The starting design is an antibody Fv that sits against a largely helical face of its target, the receiver domain of a two-component response regulator from Bacteroidota. Every structure and every shift in binding described here comes from computation, not from experiment.

Target sequence: MKNLNLYLADDDNDDRELFVEALSEIDIPTTVTQFDNGVDLMDDLFSAKPLPDAIYLDLNMPLMNGFECLTDIRNFQRFDAIKVIVYSTFHRDREVNQLQTDGANQYIQKPTSFEDLKIMLHKSLESMASASTTEEGNTPFVILV

Starting design: VH: EVQLQQSGAELVRPGALVKLSCKASGFTFTNDNMHWVKQRPEQGLELIGWIDLSNGELIYDPKFQDKASITADTSSNTAYLQLSSLTSEDTAVYYCARGGALGLQYWGQGTTLTVSS VL: DIKMTQSPSSMSASLGESVTITCKASRDVEKLISWYQQKPWKSPKTLIYYNRILMDGVPSRFSGSGSGQDYSLTISSLESDDTATYYCLQMVDPPRTFGSGTKLELK

Computed backbone of the complex, before any changes:
Amino acid sequence: MKNLNLYLADDDNDDRELFVEALSEIDIPTTVTQFDNGVDLMDDLFSAKPLPDAIYLDLNMPLMNGFECLTDIRNFQRFDAIKVIVYSTFHRDREVNQLQTDGANQYIQKPTSFEDLKIMLHKSLESMASASTTEEGNTPFVILV
Amino acid sequence: EVQLQQSGAELVRPGALVKLSCKASGFTFTNDNMHWVKQRPEQGLELIGWIDLSNGELIYDPKFQDKASITADTSSNTAYLQLSSLTSEDTAVYYCARGGALGLQYWGQGTTLTVSS
Amino acid sequence: DIKMTQSPSSMSASLGESVTITCKASRDVEKLISWYQQKPWKSPKTLIYYNRILMDGVPSRFSGSGSGQDYSLTISSLESDDTATYYCLQMVDPPRTFGSGTKLELK
């Protein structure tokens, strides 16, 4: 099983801690690099460091929000292989549809329970760990419990 | 608060060697790049090169590859620019500047180097 | 090497006017451009990085824009403190290269 290199960009420290703890209870091997704002995320992406397999991207962040990050990530061919999962506390259907159009691969509304978080992250990770373009194309955009 | 404090002015003879320093405070020295920038009198800015403070990787502008040597000492939070075989064309103000991939964010006050026979 | 063609080389403008300084890159620099202000006898000061992100303490009358090869710095509502030389810098590929500078003087 290939280790997935994940980025988490979210300005809420409690949400980042819960995310990391939920990953530790899922039996898919991962490493997580955390960012608390969109500018530091973009700085890392343009550095000489290896790119992540996926970015879990909060929409409300200081300096550069998640909508702006998604737009820039999808604007540059060097980032085409990165999966972008929007991971947000609040959304409307219109905004969620726009995120898919803008090139996000998945959407997760932050759940209210830790158990639901584990289920949603497990589903998201399974779709990436299968590593099939056919299965990836059949994965629903919105990840539900 | 990020601060970059550079060493004092230097007056040297042609052919000499000089080592300029730039001491950082207010951040972890290992998380960014330290750049060196040259500005001759009444002229524009030229980037000499930089050191990646996280892994020690060095990048030079080819124009300076045989002139300049960039090093860093993470224990003292200090970066260095060594210039060799000095000529009058090396007379300039030299700046250190800290930044990542998105731009130079913080600048030192500059060190004036005068090469005079 | 990426060539940065900065224009104009110098300009004069009046208090309260809006001015635009341009940098054209010899190839796509992927918005990895930053803008610096340098006053006489002073070190440069960073105004903008990543094309449009203002450094802390830089007034919002400074703005950056552009994409691909064409970028600009706009200074609205000019103040006397804006008398300076302005530089762009591309960060996409080594060597990282500055524009030649734009000297702005107020009338």
């Amino acid at each position: 099983m290939k280790n997935l290199n994940l980025y988490l960009a979210d300005d809420d420290n409690d949400d980042r801690e819960l995310f990391v703890e939920a990953l530790s209870e899922i039996d898919i091997p991962t490493t997580v690099t955390q960012f608390d704002n969109g500018v530091d995320l973009m700085d890392d992406l343009f550095s000489a460091k290896p790119l992540p397999d996926a970015i879990y991207l909060d929409l409300n962040m200081p300096l550069m929000n998640g909508f702006e990050c998604l737009t820039d990530i999808r604007n540059f061919q060097r980032f085409d292989a990165i999966k972008v999962i929007v991971y947000s506390t609040f959304h409307r259907d219109r905004e969620v549809n726009q995120l898919q159009t803008d090139g996000a691969n998945q959407y997760i509304q932050k759940p209210t329970s830790f158990e639901d978080l584990k289920i949603m992250l497990h589903k998201s990770l399974e779709s990436m760990a299968s590593a099939s373009t056919t299965e990836e194309g059949n994965t629903p955009f919105v990840i539900l419990v | 608060e990020v601060q970059l404090q550079q060493s004092g002015a230097e007056l040297v003879r042609p052919g000499a060697l000089v080592k300029l320093s730039c001491k950082a405070s207010g951040f972890t020295f290992t998380n960014d790049n330290m750049h060196w920038v040259k500005q001759r009198p009444e002229q524009g800015l030229e980037l000499i090169g930089w050191i990646d403070l996280s892994n020690g990787e060095l990048i030079y502008d080819p124009k300076f590859q045989d002139k300049a040597s960039i090093t860093a000492d993470t224990s003292s939070n200090t970066a260095y620019l060594q210039l060799s075989s000095l000529t009058s064309e090396d007379t300039a103000v030299y700046y250190c500047a800290r930044g990542g991939a998105l731009g130079l964010q913080y600048w030192g006050q500059g060190t004036t180097l005068t090469v005079s026979s | 090497d990426i060539k940065m063609t900065q224009s104009p080389s110098s300009m004069s403008a009046s208090l309260g006017e809006s001015v635009t300084i341009t940098c054209k890159a010899s190839r796509d620099v992927e918005k990895l451009i930053s803008w610096y202000q340098q006053k006489p006898w002073k070190s440069p000061k960073t105004l903008i990085y990543y094309n449009r992100i203002l450094m802390d303490g830089v007034p919002s009358r400074f703005s950056g824009s552009g994409s691909g090869q064409d970028y600009s710095l706009t200074i609205s509502s000019l103040e006397s403190d804006d008398t300076a030389t302005y530089y762009c810098l591309q960060m996409v590929d080594p060597p990282r290269t500055f524009g030649s500078g734009t000297k702005l003087e107020l009338k």

Numbering runs sequentially along each chain, not by an antibody scheme. Binder residues carry the label VH or VL, and unlabelled residues belong to the target.

In CDR-H3, VH Ala101 and VH Leu102 both hydrogen-bond through their backbones to the target's Asp43. The alanine rests on Phe46, and the leucine on Val39, Met42 and Asp43. VL Tyr50 lies across Met42, Phe46 and Met64 and hydrogen-bonds to Asp72, while VL Leu32 meets Phe46, and VL Tyr49 and VL Ile53 cover Val39. Salt bridges join VL Glu30 to Arg78, VL Lys31 to Asp72 and VL Arg52 to Glu68.

A variant with glutamate in place of VH Ser54, in CDR-H2, is predicted to bind better. Neither side chain holds a steady contact with the target, so the contacts do not explain the gain. This variant becomes the template, the best design so far, on which new mutations are made.

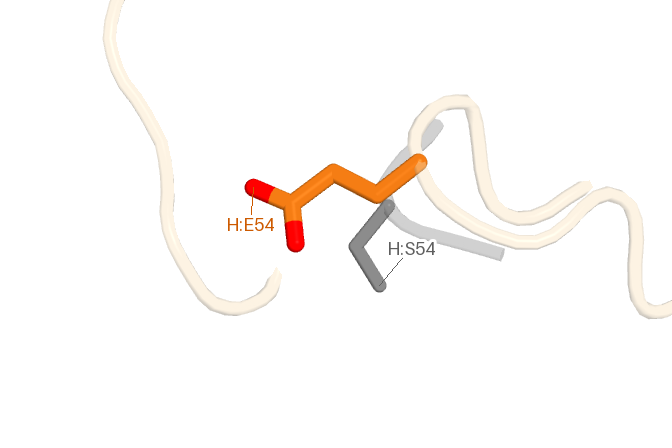
Glutamate in place of VH Ser54, with the old side chain gray and the new one orange; target residues, blue in close-ups, are too distant to appear here. Only one of the repeated predictions is pictured each time, with dashes for its possible hydrogen bonds; the text goes by what most predictions agree on, which may be fewer bonds.

Aspartate in place of VH Ala101, tryptophan in place of VL Leu32, leucine in place of VL Tyr49 and glycine in place of VL Arg52 together come out far behind in the prediction. The variant cannot be placed reliably on the target. An acid beside Asp43 and a bulky ring against Phe46 are plausible causes, but neither is isolated.

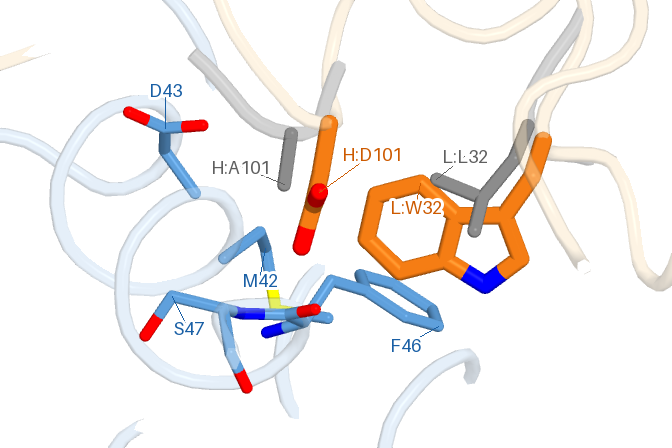
Aspartate in place of VH Ala101 and tryptophan in place of VL Leu32, overlaid on the template's pose near Met42, Asp43, Phe46 and Ser47.

A variant with glutamate in place of each of VH Leu102, VL Lys31 and VL Ile53, plus glycine in place of VL Leu32, is predicted to bind far worse. Its position is uncertain. It removes nonpolar side chains that cover Val39, Met42 and Phe46 in the template, and its added negative charge probably suits this acidic face poorly.

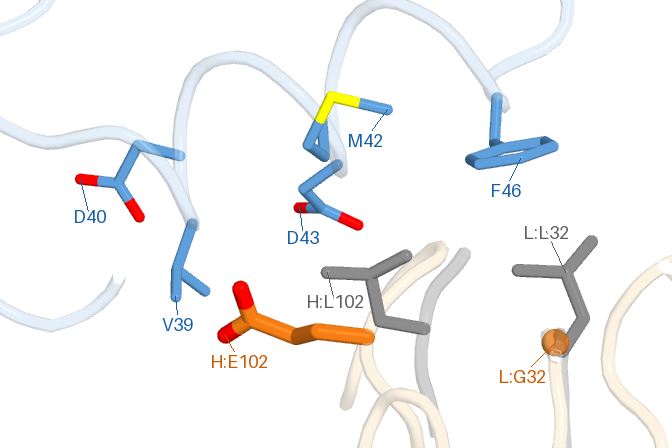
Glutamate in place of VH Leu102 and glycine in place of VL Leu32, overlaid on the template's pose near Val39, Met42, Asp43 and Phe46.

Aspartate in place of VH Glu57 is predicted to be tolerated, without gain. Neither acid steadily reaches the target from this CDR-H2 position, and the template stands.

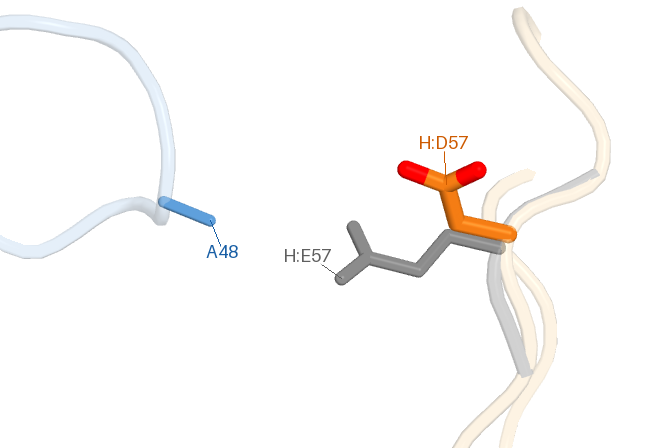
Aspartate in place of VH Glu57, with the target's Ala48.

Proline in place of VL Glu30, tryptophan in place of VL Tyr49, isoleucine in place of VL Arg52 and serine in place of VL Val92 are jointly predicted to be very damaging. Proline still touches Phe76 and tryptophan Val39, but the salt bridges to Arg78 and Glu68 disappear, and VL Lys31 shifts its packing from Phe76 to Asp72. A new bridge from VH Glu54 to Lys49 evidently does not compensate.

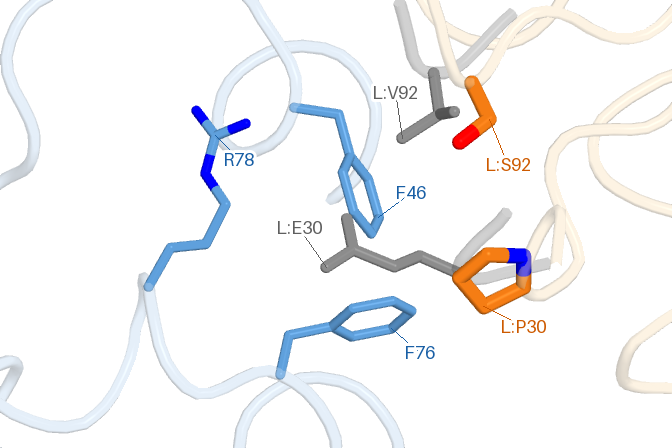
Proline in place of VL Glu30 and serine in place of VL Val92, with Phe46, Phe76 and Arg78.

With only isoleucine in place of VH Leu102, the antibody is predicted to bind far worse. Isoleucine keeps the backbone hydrogen bond and the packing at Asp43 but loses Val39 and Met42. The two side chains are isomers, so shape is the likely cause: leucine branches farther from the backbone and seems to spread its tip over a patch that isoleucine misses.

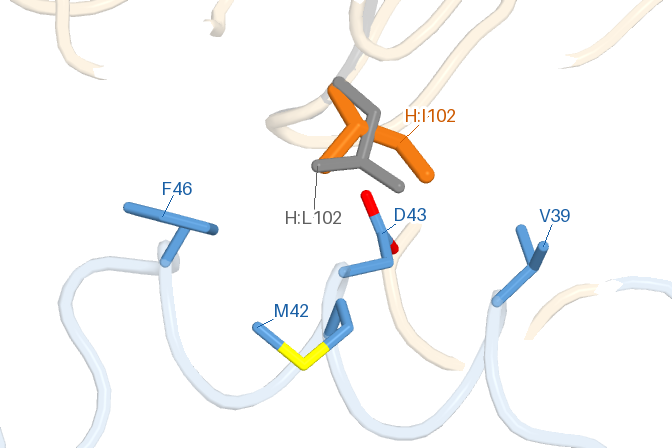
Isoleucine in place of VH Leu102, with Val39, Met42, Asp43 and Phe46.

Combining methionine in place of VH Thr30, asparagine in place of VH Ala101, lysine in place of VH Leu102 and serine in place of VL Leu32 is predicted to be severely damaging. No dependable pose emerges. Polar groups probably make poor substitutes for the nonpolar cover over Val39, Met42 and Phe46.

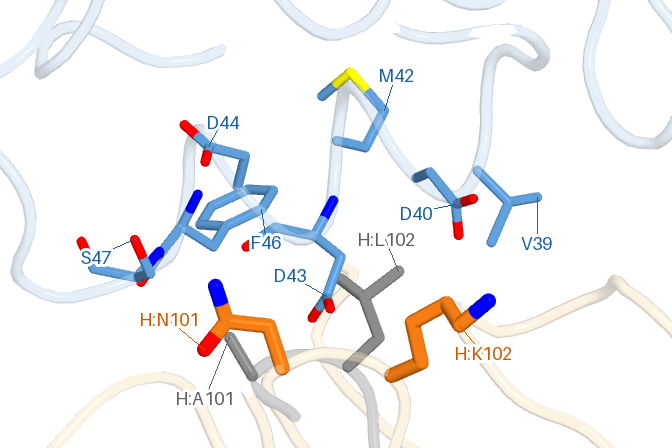
Lysine in place of VH Leu102 and asparagine in place of VH Ala101, overlaid on the template's pose near Val39, Met42, Asp43 and Phe46.

Threonine in place of VH Asn55 comes out level in the prediction and is not kept. This CDR-H2 position has no lasting target contact with either residue.

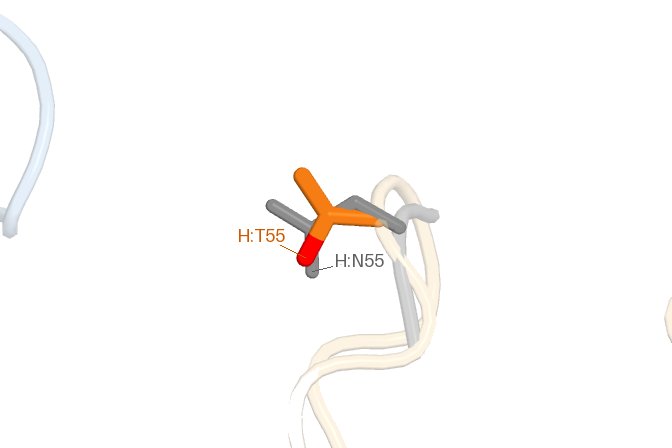
Threonine in place of VH Asn55, with no target residue near enough to draw.

A variant with serine in place of VH Asn31, tyrosine in place of VL Leu32, phenylalanine in place of VL Tyr50 and arginine in place of VL Ile53 comes out far behind in the prediction. Its placement is unreliable. In the template, VH Asn31 hydrogen-bonds to Ser47 and Lys49, and VL Tyr50 to Asp72. Removing their bonding groups may matter, as may putting a charge beside Val39.

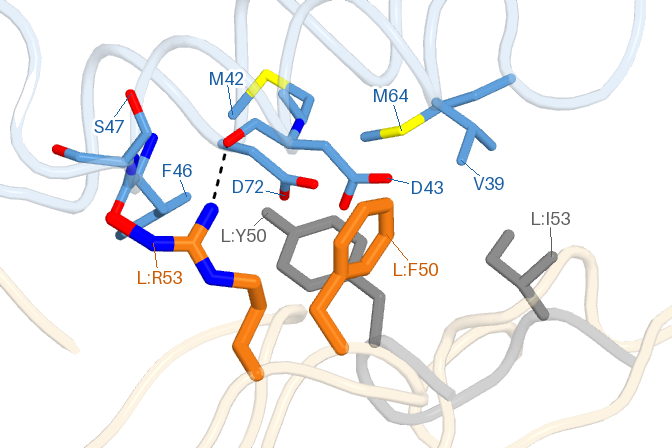
Phenylalanine in place of VL Tyr50 and arginine in place of VL Ile53, with Val39, Met42, Phe46, Met64 and Asp72.

Leucine in place of VL Lys31, in CDR-L1, is predicted to be tolerated. Contact with Phe76 survives, while the salt bridge to Asp72 goes, along with that from VL Arg52 to Glu68. Both bridges therefore seem dispensable here. The template is unchanged.

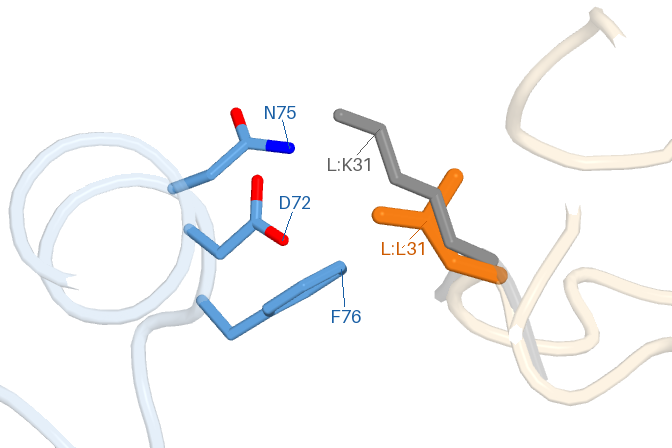
Leucine in place of VL Lys31, with Asp72, Asn75 and Phe76.

Arginine in place of VH Thr30, leucine in place of VL Lys31, phenylalanine in place of VL Val92 and isoleucine in place of VL Pro95 together come out ahead in the prediction. In CDR-H1, where threonine only grazes Lys49, arginine hydrogen-bonds to the backbone of Gln34 and lies against Phe35 and Asp40. VL Leu31 again keeps Phe76, with the same salt bridges lost. In CDR-L3, VL Phe92 merely brushes Arg78 and VL Ile95 holds no contact, like the residues they replace. Elsewhere, VH Glu54 pairs with Lys49 and VH Leu102 reaches Phe46.

Arginine's length and positive charge plausibly suit the area around Asp40, though no variant isolates its effect. All four mutations pass into the new template.

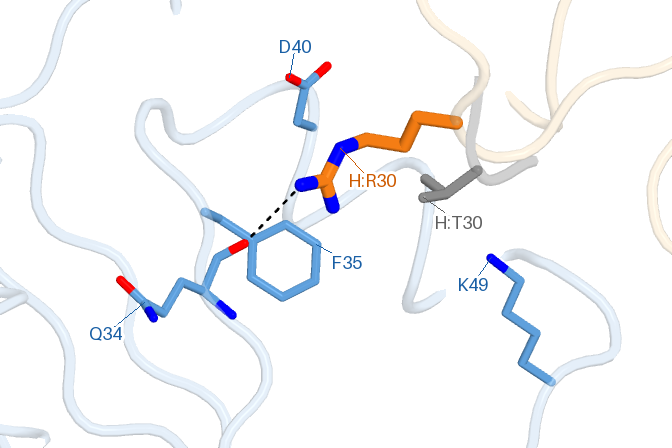
Arginine in place of VH Thr30, with Gln34, Phe35, Asp40 and Lys49.

Threonine in place of VL Phe92 leaves predicted binding about the same and is not adopted. The glancing contact with Arg78 vanishes, and Phe46 gains VL Glu30 as a neighbor while losing VH Leu102. The ring at VL position 92 thus appears to contribute little.

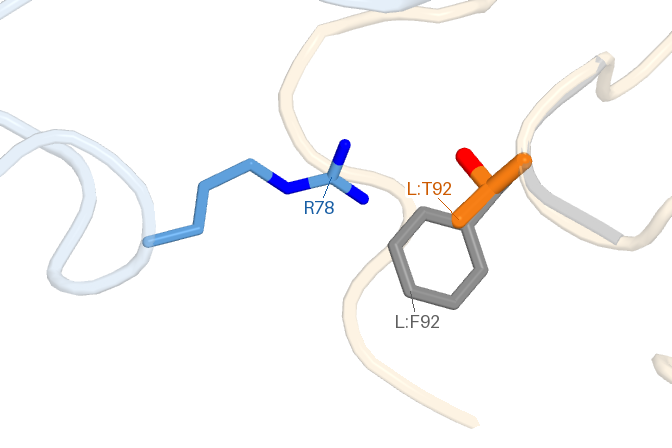
Threonine in place of VL Phe92, with Arg78.

With alanine in place of VH Gly100, isoleucine in place of VH Leu102, phenylalanine in place of VL Leu32 and glutamine in place of VL Tyr49, the antibody is predicted to bind far worse. The original residues face Val39, Met42, Asp43 and Phe46, but the new pose is too uncertain to read. Isoleucine is a likely contributor, given its effect alone.

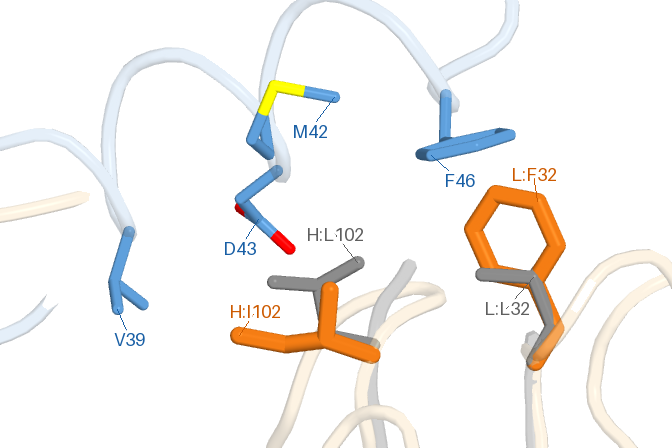
Isoleucine in place of VH Leu102 and phenylalanine in place of VL Leu32, overlaid on the template's pose near Val39, Met42, Asp43 and Phe46.

Phenylalanine in place of VL Tyr49, a framework residue, is predicted to be tolerated. Either ring rests on Val39, suggesting that the hydroxyl is unnecessary. The template retains tyrosine.

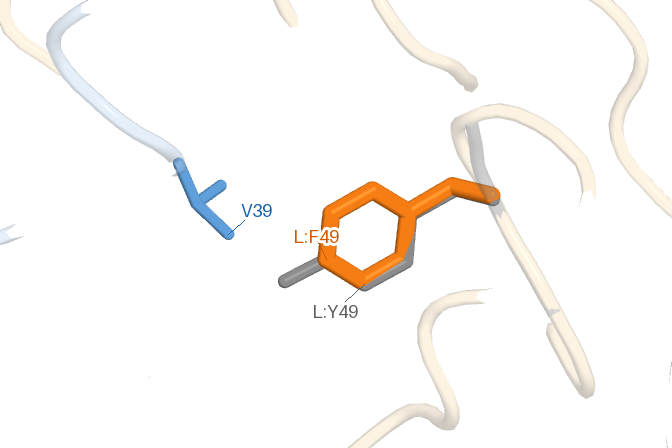
Phenylalanine in place of VL Tyr49, with Val39.

Arginine in place of VH Gln105 comes out even in the prediction and is not carried forward. Although this position belongs to CDR-H3, neither side chain steadily engages the target.

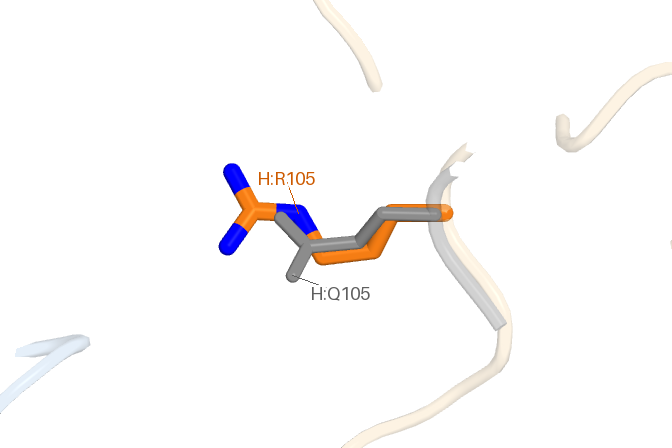
Arginine in place of VH Gln105, with no target residue within drawing range.

A variant with glutamate in place of VH Arg30, isoleucine in place of VH Glu54, valine in place of VH Leu102 and phenylalanine in place of VL Tyr49 is predicted to bind worse. The arginine's contacts and the bridge to Lys49 are lost, and VH Asn31 trades a hydrogen bond to Asp43 for one to Lys49. Valine, branched close to the backbone like isoleucine, also misses Val39 and Met42. Since VL Phe49 is tolerated alone, the VH mutations probably account for the decline.

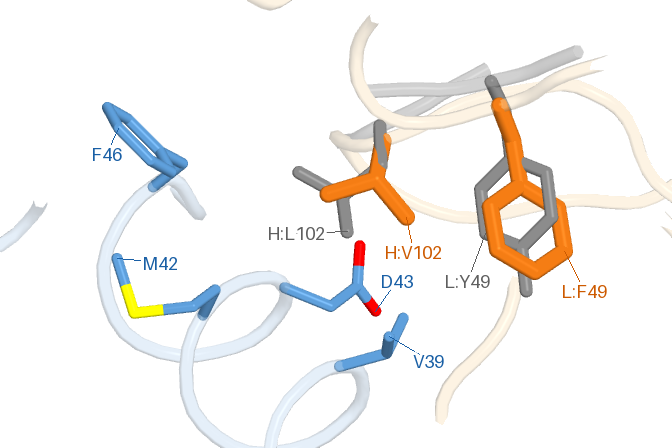
Valine in place of VH Leu102 and phenylalanine in place of VL Tyr49, with Val39, Met42, Asp43 and Phe46.

Serine in place of both VH Asn33 and VH Ala101, leucine in place of VH Gln105 and phenylalanine in place of VL Met91 are jointly predicted to be tolerated. VH Ser101 adds a hydrogen bond to the backbone of Asp43 and packing against Asp43 and Ser47; the other mutated positions make no lasting contact. Meanwhile, VH Asn31 shifts contacts from Asp43 toward Ser47 and Lys49, and VH Leu102 loses its backbone hydrogen bond. Gains and losses may cancel, and the template stands.

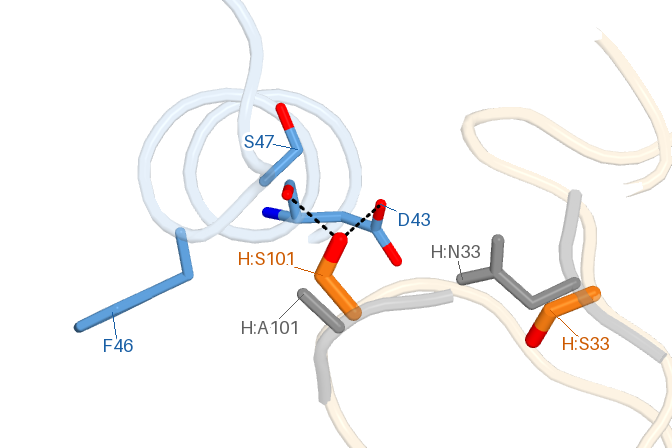
Serine in place of VH Ala101 and of VH Asn33, with Asp43, Phe46 and Ser47.

The best design overall carries VH Arg30, VH Glu54, VL Leu31, VL Phe92 and VL Ile95, and is predicted to bind far better than the starting design. In its confidently modelled interface, VL Arg52 supplies the salt bridge to Asp72.

Final design: VH: EVQLQQSGAELVRPGALVKLSCKASGFTFRNDNMHWVKQRPEQGLELIGWIDLENGELIYDPKFQDKASITADTSSNTAYLQLSSLTSEDTAVYYCARGGALGLQYWGQGTTLTVSS VL: DIKMTQSPSSMSASLGESVTITCKASRDVELLISWYQQKPWKSPKTLIYYNRILMDGVPSRFSGSGSGQDYSLTISSLESDDTATYYCLQMFDPIRTFGSGTKLELK

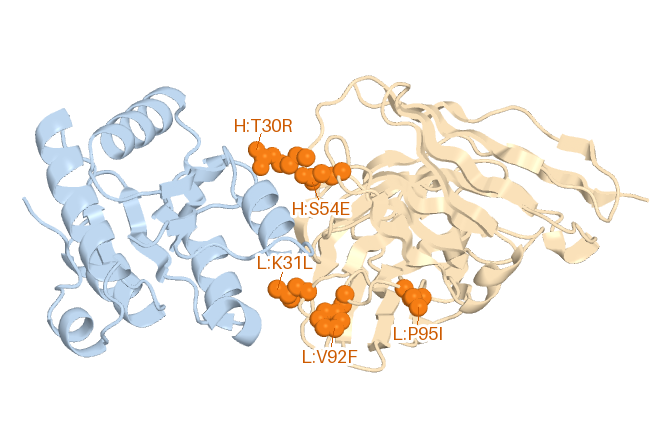
The final complex, with the target pale blue, the binder pale orange and the mutated side chains as orange spheres.

Against this target, the predictions favor well-fitted nonpolar cover over Val39, Met42, Phe46 and Met64, with CDR-H3 backbone hydrogen bonds to Asp43. The clearest preference is for leucine at VH 102. Around it, they support a small residue at VH 101 and tyrosine or phenylalanine at VL 49. VL Leu32, VL Tyr50 and VL Ile53 seem worth keeping, as does VL Glu30 opposite Arg78, although these are altered only in combinations. At the rim, the predictions favor glutamate at VH 54 near Lys49 and probably arginine at VH 30 near Asp40, while VL 31 accepts lysine or leucine against Phe76. They argue against side chains branched near the backbone at VH 102, and against combinations that bring charge or extra bulk onto the nonpolar patch or strip away its cover.